The target is a DUF4406 domain-containing protein from bacteria.

Target sequence: MTVYIAGPMSDLPDSNYPAFNAVAKKLRAQGIDVRNPAENDAGSTGGTWEHYMRLGLRQLLECDEIMLLPGWRNSRGARIEHHIACELRMTVTEWSA

Starting nanobody binder, numbered sequentially along the chain: EVQLVESGGGLVQTGGSLRLSCTASGSISSFNHTGWYRQVPGTQYELVAGINKIGRTKYEDSVKGRFTISRDNAKNTLYLQMNSLKPEDTGMYYCAGLYLATIETSWGQGTQVTVSS

Predicted starting complex, target first:
Amino acid sequence: MTVYIAGPMSDLPDSNYPAFNAVAKKLRAQGIDVRNPAENDAGSTGGTWEHYMRLGLRQLLECDEIMLLPGWRNSRGARIEHHIACELRMTVTEWSA
Amino acid sequence: EVQLVESGGGLVQTGGSLRLSCTASGSISSFNHTGWYRQVPGTQYELVAGINKIGRTKYEDSVKGRFTISRDNAKNTLYLQMNSLKPEDTGMYYCAGLYLATIETSWGQGTQVTVSS
């Protein structure tokens, strides 16, 4: 079972990486495989929104489930990922930490 | 809180079969994931077999082809059919259910499986 984490990143402090990483850590402690888009930009600079969106979508397609962080409705990328997950009949969970 | 109760463990000879059952006090379909874990003394728990809400299954490599996980939502019961049992399958077997919304796992108390040579 593999979970994709989706949520707002741009326009937040530290690109909201602490929130993504905290959820990823908690899921992995339960033995769950996680695809965390906050881990995608290691060593990468100057990438466009479309570049990172393509990376995230590739990871989403590997997952059985999507976990939505608070504020996801205000993120264009997270709304796209949510829509695709719904169309693929993936399990959708909203994180309420 | 949904409670999980395992049954079906026991002593069996190598090559034998056992069927473990795990009955939930509430709706077993409320879990995002359910599965069977085992603990060999002195080791960590390891996932033996899992099944998610949509029926996708996952097996530890050493049990593939020998063990089958299934779920009966009408009976609120998770099953593990264990065939071609080996001494290394000996251990305490636990049923577990995971709620993703809280990232919390509910555990049963375990049932002992002992496979004699």

All structures and binding outcomes here come from computation rather than experiment.

## Design 1: position 100

With L to G at position 100, in CDR3, the binder is predicted to rank below the starting design, which remains the current lead. Glycine removes a hydrophobic side chain and makes the loop more flexible. Neither sequence settles into a reliable pose, so contacts cannot explain the decline.

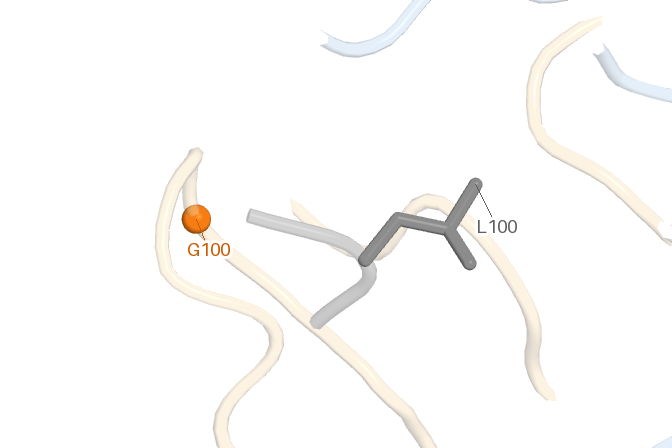
L to G at position 100, with the old binder overlaid on the new pose and the old side chain gray, the new residue orange and no target residue (blue in these close-ups) near enough to draw. Each close-up shows one of several predicted models, with close polar atoms joined by dashes; some don't hold up in repeat predictions, and the text doesn't count them.

## Design 2: position 100

Relative to the current lead, L to N at position 100 seems to disfavor the modelled complex and is dropped. Asparagine is close to leucine in size but polar. The binder's placement is again uncertain.

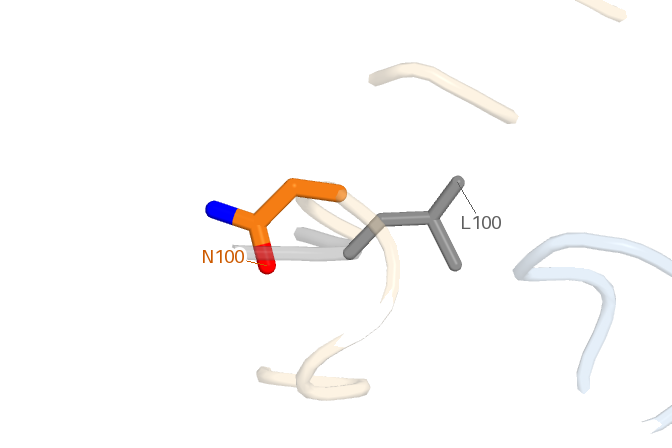
L to N at position 100, with the old binder overlaid on the new pose and no target residue in range.

## Design 3: position 100

The variant with L to S at position 100 is set against the current lead, and its predicted binding is inferior. No dependable pose emerges, and L100 stays. Glycine, asparagine and serine all give up leucine's nonpolar bulk, which suggests that this position needs it.

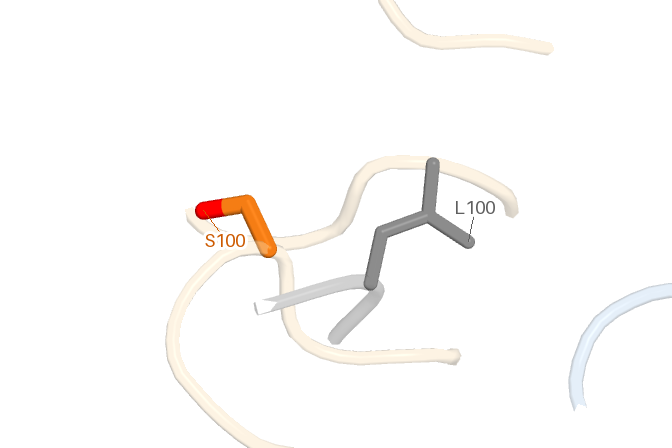
L to S at position 100, with the old binder overlaid on the new pose and no target residue nearby.

## Design 4: positions 52 and 103

With N to A at position 52 (CDR2) and I to V at position 103 (CDR3), the binder is expected to rank below the current lead. Both substitutions shorten a side chain, and the first removes a hydrogen-bonding amide. The pose is too uncertain to assign contacts, their effects cannot be separated, and neither is kept.

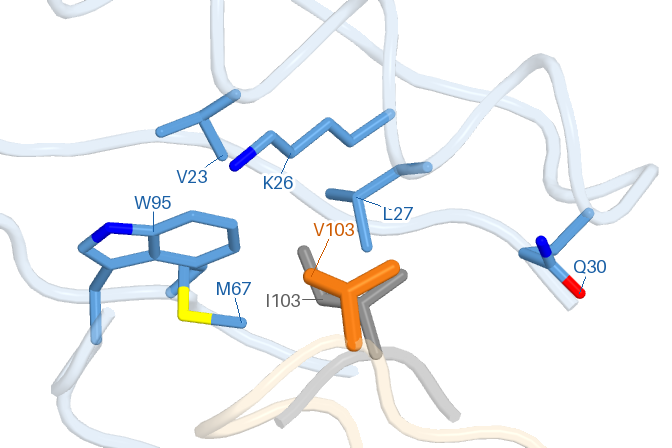
I to V at position 103, with target V23, K26, L27, Q30, M67 and W95.

## Design 5: positions 52 and 105

Relative to the current lead, N to V at position 52 with T to S at position 105 (CDR3) appears to disfavor the predicted complex, and both are dropped. The pose remains unresolved. Designs 4 and 5 both lose the binder's N52 amide, which may matter, but each also carries a second change.

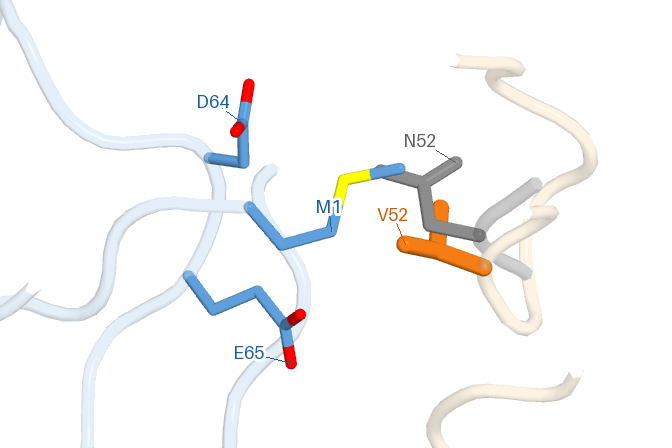
N to V at position 52, with target M1, D64 and E65.

## Design 6: position 54

The variant with I to L at position 54, in CDR2, shows superior predicted binding and becomes the current lead. The binder now has a defined pose, in which L54 grazes target D64, R89 and T91. Leucine branches farther from the backbone than isoleucine and may suit the loop better, but such light contacts do not explain the gain.

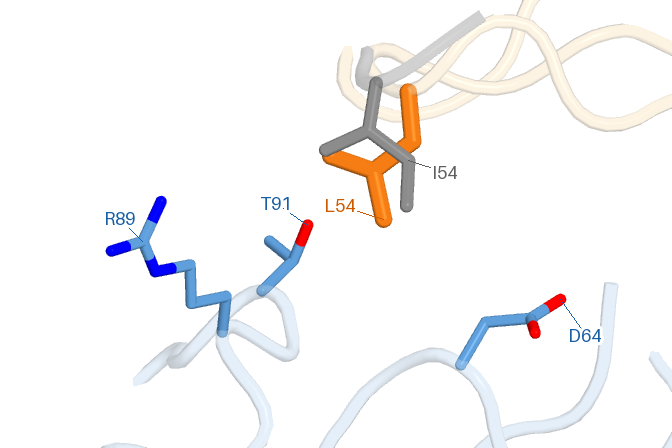
I to L at position 54, with target D64, R89 and T91.

## Design 7: positions 32 and 58

With N to Q at position 32 (CDR1) and K to Y at position 58 (CDR2), the binder is predicted to rank far below the current lead. In the lead, N32 brushes target T91 and T93, and K58 forms a salt bridge with target D33. The variant has no reliable pose and is discarded. Tyrosine cannot replace the charge pair, a plausible cause, though the longer amide at position 32 may also contribute.

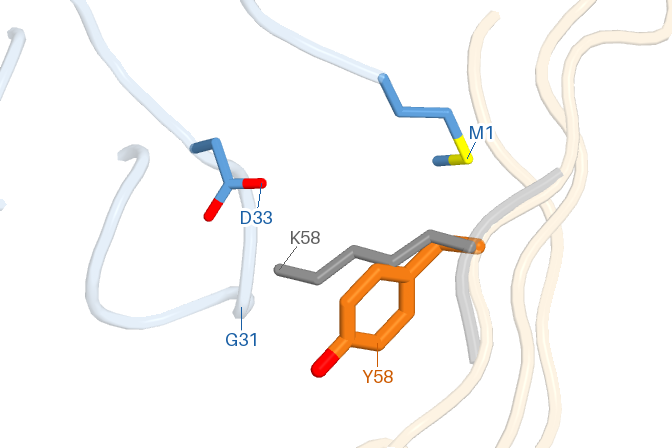
K to Y at position 58, with the variant overlaid on the earlier pose beside target M1, G31 and D33.

## Design 8: position 101

Relative to the current lead, A to S at position 101, in CDR3, seems to favor the modelled complex and is carried forward. Both residues hydrogen-bond through their backbone to target S96, so the added hydroxyl brings no evident new bond.

The differences lie elsewhere. Binder N52 gains a hydrogen bond to target D64, L54 packs against that same residue, and K58 packs against target D33, while binder L98 loses its packing with target Q30. The benefit may come from a small shift in how the binder sits.

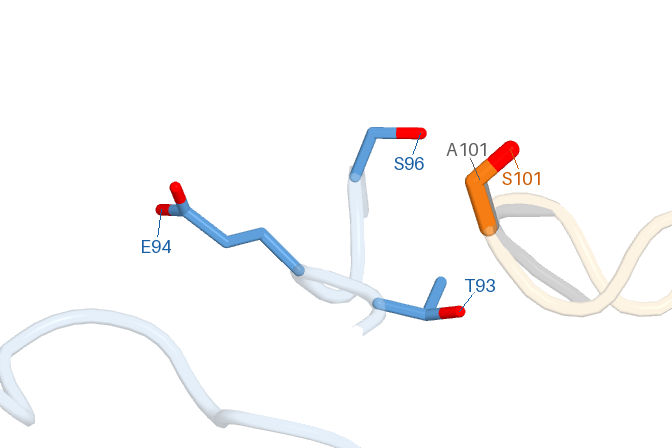
A to S at position 101, with target T93, E94 and S96.

## Design 9: positions 34 and 56

The variant with T to V at position 34 (CDR1) and R to V at position 56 (CDR2) is compared with the current lead, and its computed binding is superior. Both substitutions are retained.

Position 34 has no persistent target contact with either residue. Binder R56 packs against target D64 and forms a salt bridge with it, whereas V56 gives up the bridge and packs against both M1 and D64. Nonpolar contact with the methionine may offset the lost charge pair, but V34 could also help from within the binder, so neither earns sole credit.

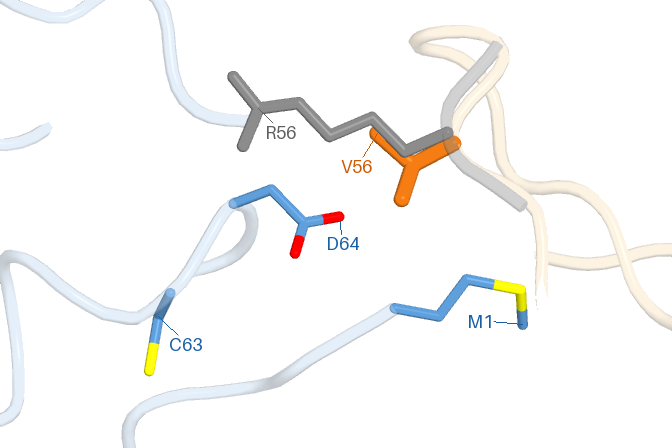
R to V at position 56, with target M1, C63 and D64.

## Design 10: position 50

With G to D at position 50, in CDR2, the binder is expected to rank far below the current lead. Binder G50 just touches target M1, and with aspartate the pose is no longer dependable. There is probably little room for a charged side chain beside the methionine, and glycine stays.

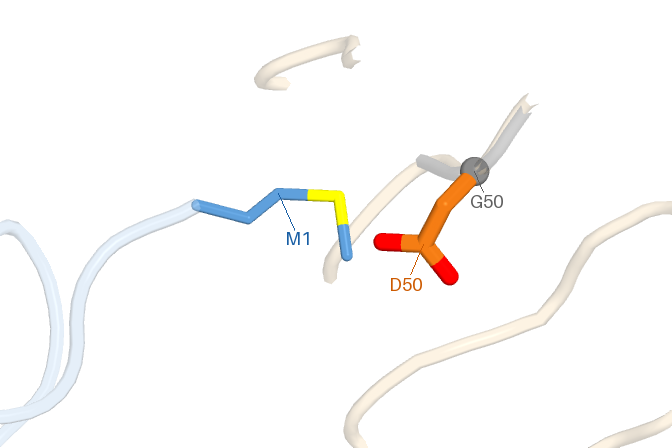
G to D at position 50, with the variant overlaid on the earlier pose beside target M1.

## Design 11: position 98

Relative to the current lead, L to I at position 98, in CDR3, seems to leave predicted complex formation essentially unaffected. Binder L98 rests against target I32, while I98 rests against target Q30. One packing contact apparently substitutes for the other, and the lead keeps leucine.

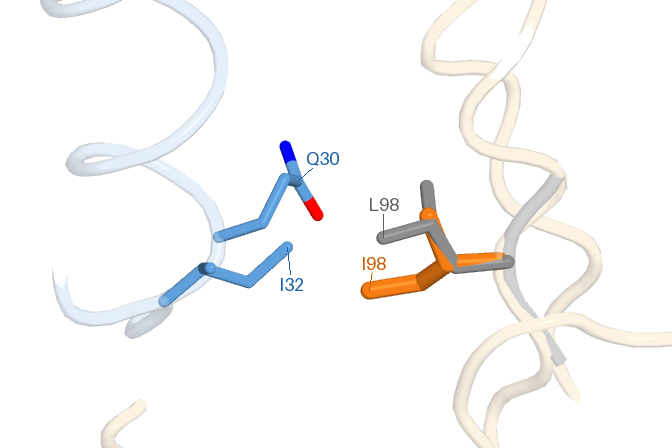
L to I at position 98, with target Q30 and I32.

## Design 12: position 102

The variant with T to V at position 102, in CDR3, shows inferior predicted binding and is set aside. Both residues only skim target W95 and S96, so the contacts do not account for the loss. The two are similar in shape, and threonine's hydroxyl may help through solvation or by supporting the loop.

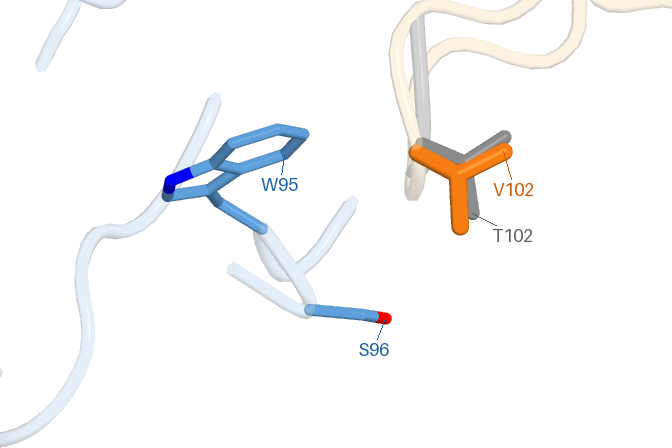
T to V at position 102, with target W95 and S96.

## Design 13: position 103

With I to L at position 103, the binder is predicted to rank above the current lead and replaces it. Binder I103 packs against target K26 and L27 on a helix, M67 on a strand and W95 on a loop. L103 keeps these partners and also reaches V23, so its shape seems to fill this largely hydrophobic pocket better.

Elsewhere, binder N32 gains a hydrogen bond to target T93, binder T105 packs against target Q30, and binder L100 trades contact with target M67 for L27.

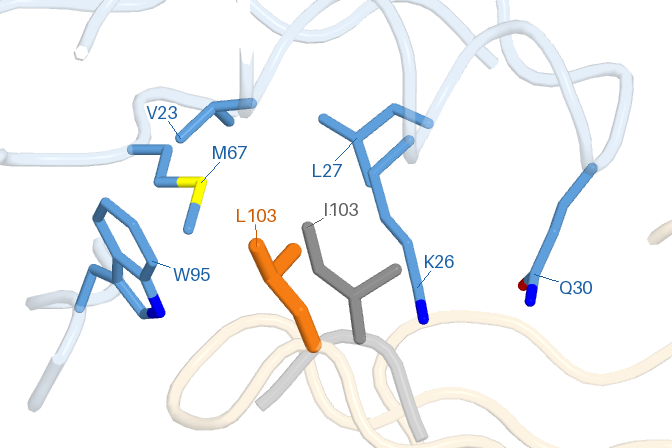
I to L at position 103, with target V23, K26, L27, Q30, M67 and W95.

## Design 14: position 57

Relative to the current lead, T to I at position 57, in CDR2, appears to leave the modelled association about the same and is not adopted. Binder T57 makes only glancing contact with target M1, and I57 makes no lasting contact. The position is probably too peripheral for added hydrophobicity to help.

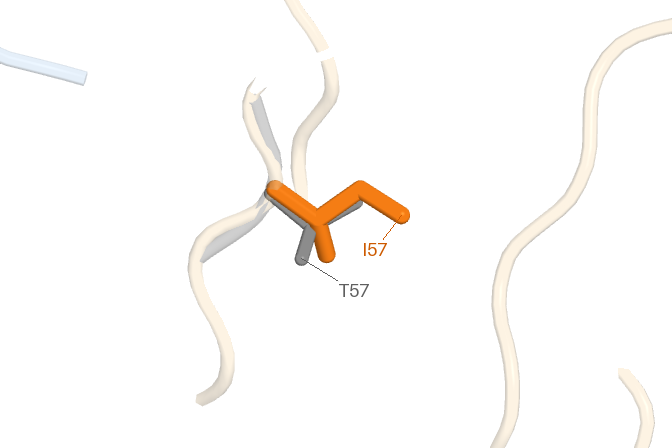
T to I at position 57, with no target residue close enough to draw.

## Design 15: positions 53 and 98

The variant with K to N at position 53 (CDR2) and L to I at position 98 is set against the current lead, and its computed binding is inferior. Binder N53 loses the light touch of K53 on target T91. Binder I98 packs against target Q30, where L98 grazes L27, Q30 and I32. The binder also loses the N32 hydrogen bond to target T93, L100 packing with target L27, and L103 packing with target V23.

Isoleucine at position 98 is neutral in design 11, which casts suspicion on N53, but the lead has since changed and the cause is uncertain. Neither substitution is kept.

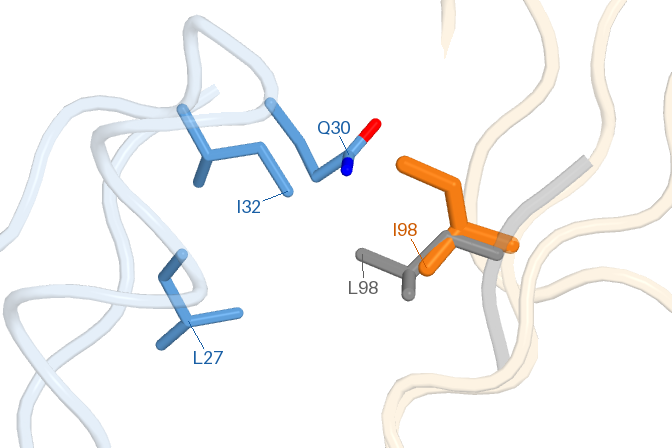
L to I at position 98, with target L27, Q30 and I32.

## Design 16: position 100

With L to M at position 100, the binder is expected to rank alongside the current lead, which keeps leucine. Binder L100 packs against target V3, L27 and T93, and M100 adds M67 without a clear benefit. Together with designs 1 to 3, this suggests that the site needs a sizeable hydrophobic side chain but accepts more than one shape.

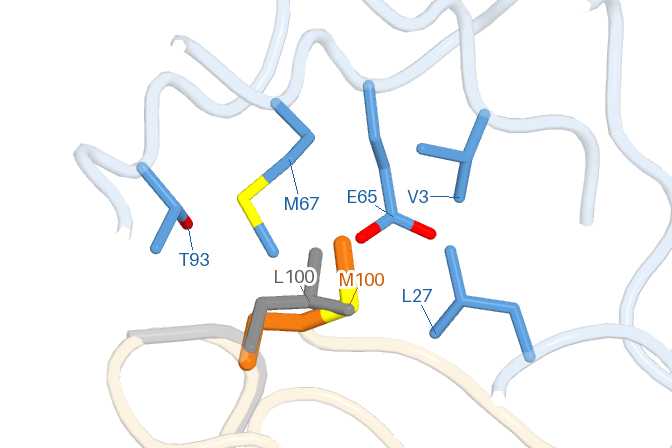
L to M at position 100, with target V3, L27, E65, M67 and T93.

## Design 17: positions 32 and 101

Relative to the current lead, N to I at position 32 with S to G at position 101 strongly disfavors the predicted complex, and both are dropped. In the lead, N32 hydrogen-bonds to target T93 and the S101 backbone to target S96. The variant cannot be placed reliably. Isoleucine's side chain cannot hydrogen-bond, and glycine may loosen the backbone that pairs with S96, so either or both could be responsible.

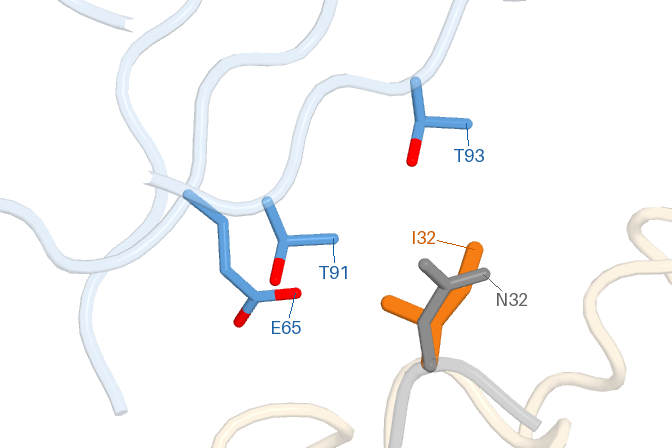
N to I at position 32, with the variant overlaid on the earlier pose beside target E65, T91 and T93.

## Overall result

Design 13 is the best overall. It carries T to V at position 34, I to L at 54, R to V at 56, A to S at 101 and I to L at 103. Its predicted binding is far better than that of the starting design, and its modelled interface is well defined.

Final sequence: EVQLVESGGGLVQTGGSLRLSCTASGSISSFNHVGWYRQVPGTQYELVAGINKLGVTKYEDSVKGRFTISRDNAKNTLYLQMNSLKPEDTGMYYCAGLYLSTLETSWGQGTQVTVSS

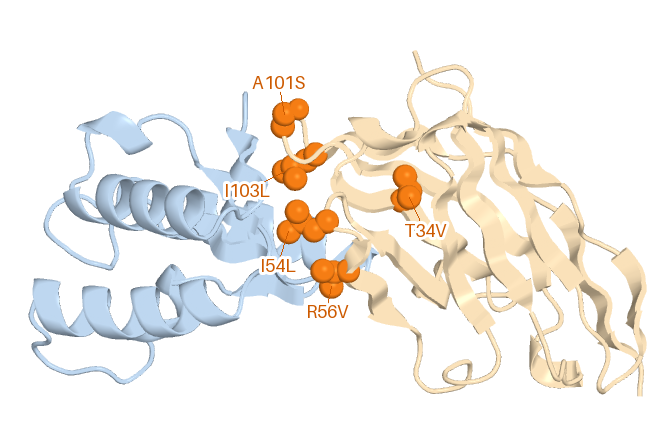
The final complex, with the target pale blue, the binder pale orange and side chains that differ from the start as orange spheres.

## What the target wants from a binder

The predictions favor hydrophobic CDR3 side chains against the target surface formed by V3, V23, L27, M67 and W95. Leucine fares better than isoleucine at binder position 103, and leucine or methionine suits position 100. Serine is preferred to alanine at position 101, whose backbone bonds to target S96. In CDR2, L54 and V56 pack against target D64, and V56 and N52 against target M1.

Polar contacts surround this packing, though their individual contributions are not isolated. Binder N32 hydrogen-bonds to target T93, and binder H33 to target E65 while packing against M1 and I32. Binder K58 pairs with target D33 and bonds to the G31 backbone. Binder T105 and framework Y37 hydrogen-bond to target Q30, and framework L47 rests against target G31.

The predictions disfavor small or polar residues at binder position 100, aspartate in place of G50, and valine in place of T102. They also argue for keeping N32, K58 and S101, since the paired substitutions that replace them leave the binder without a reliable pose.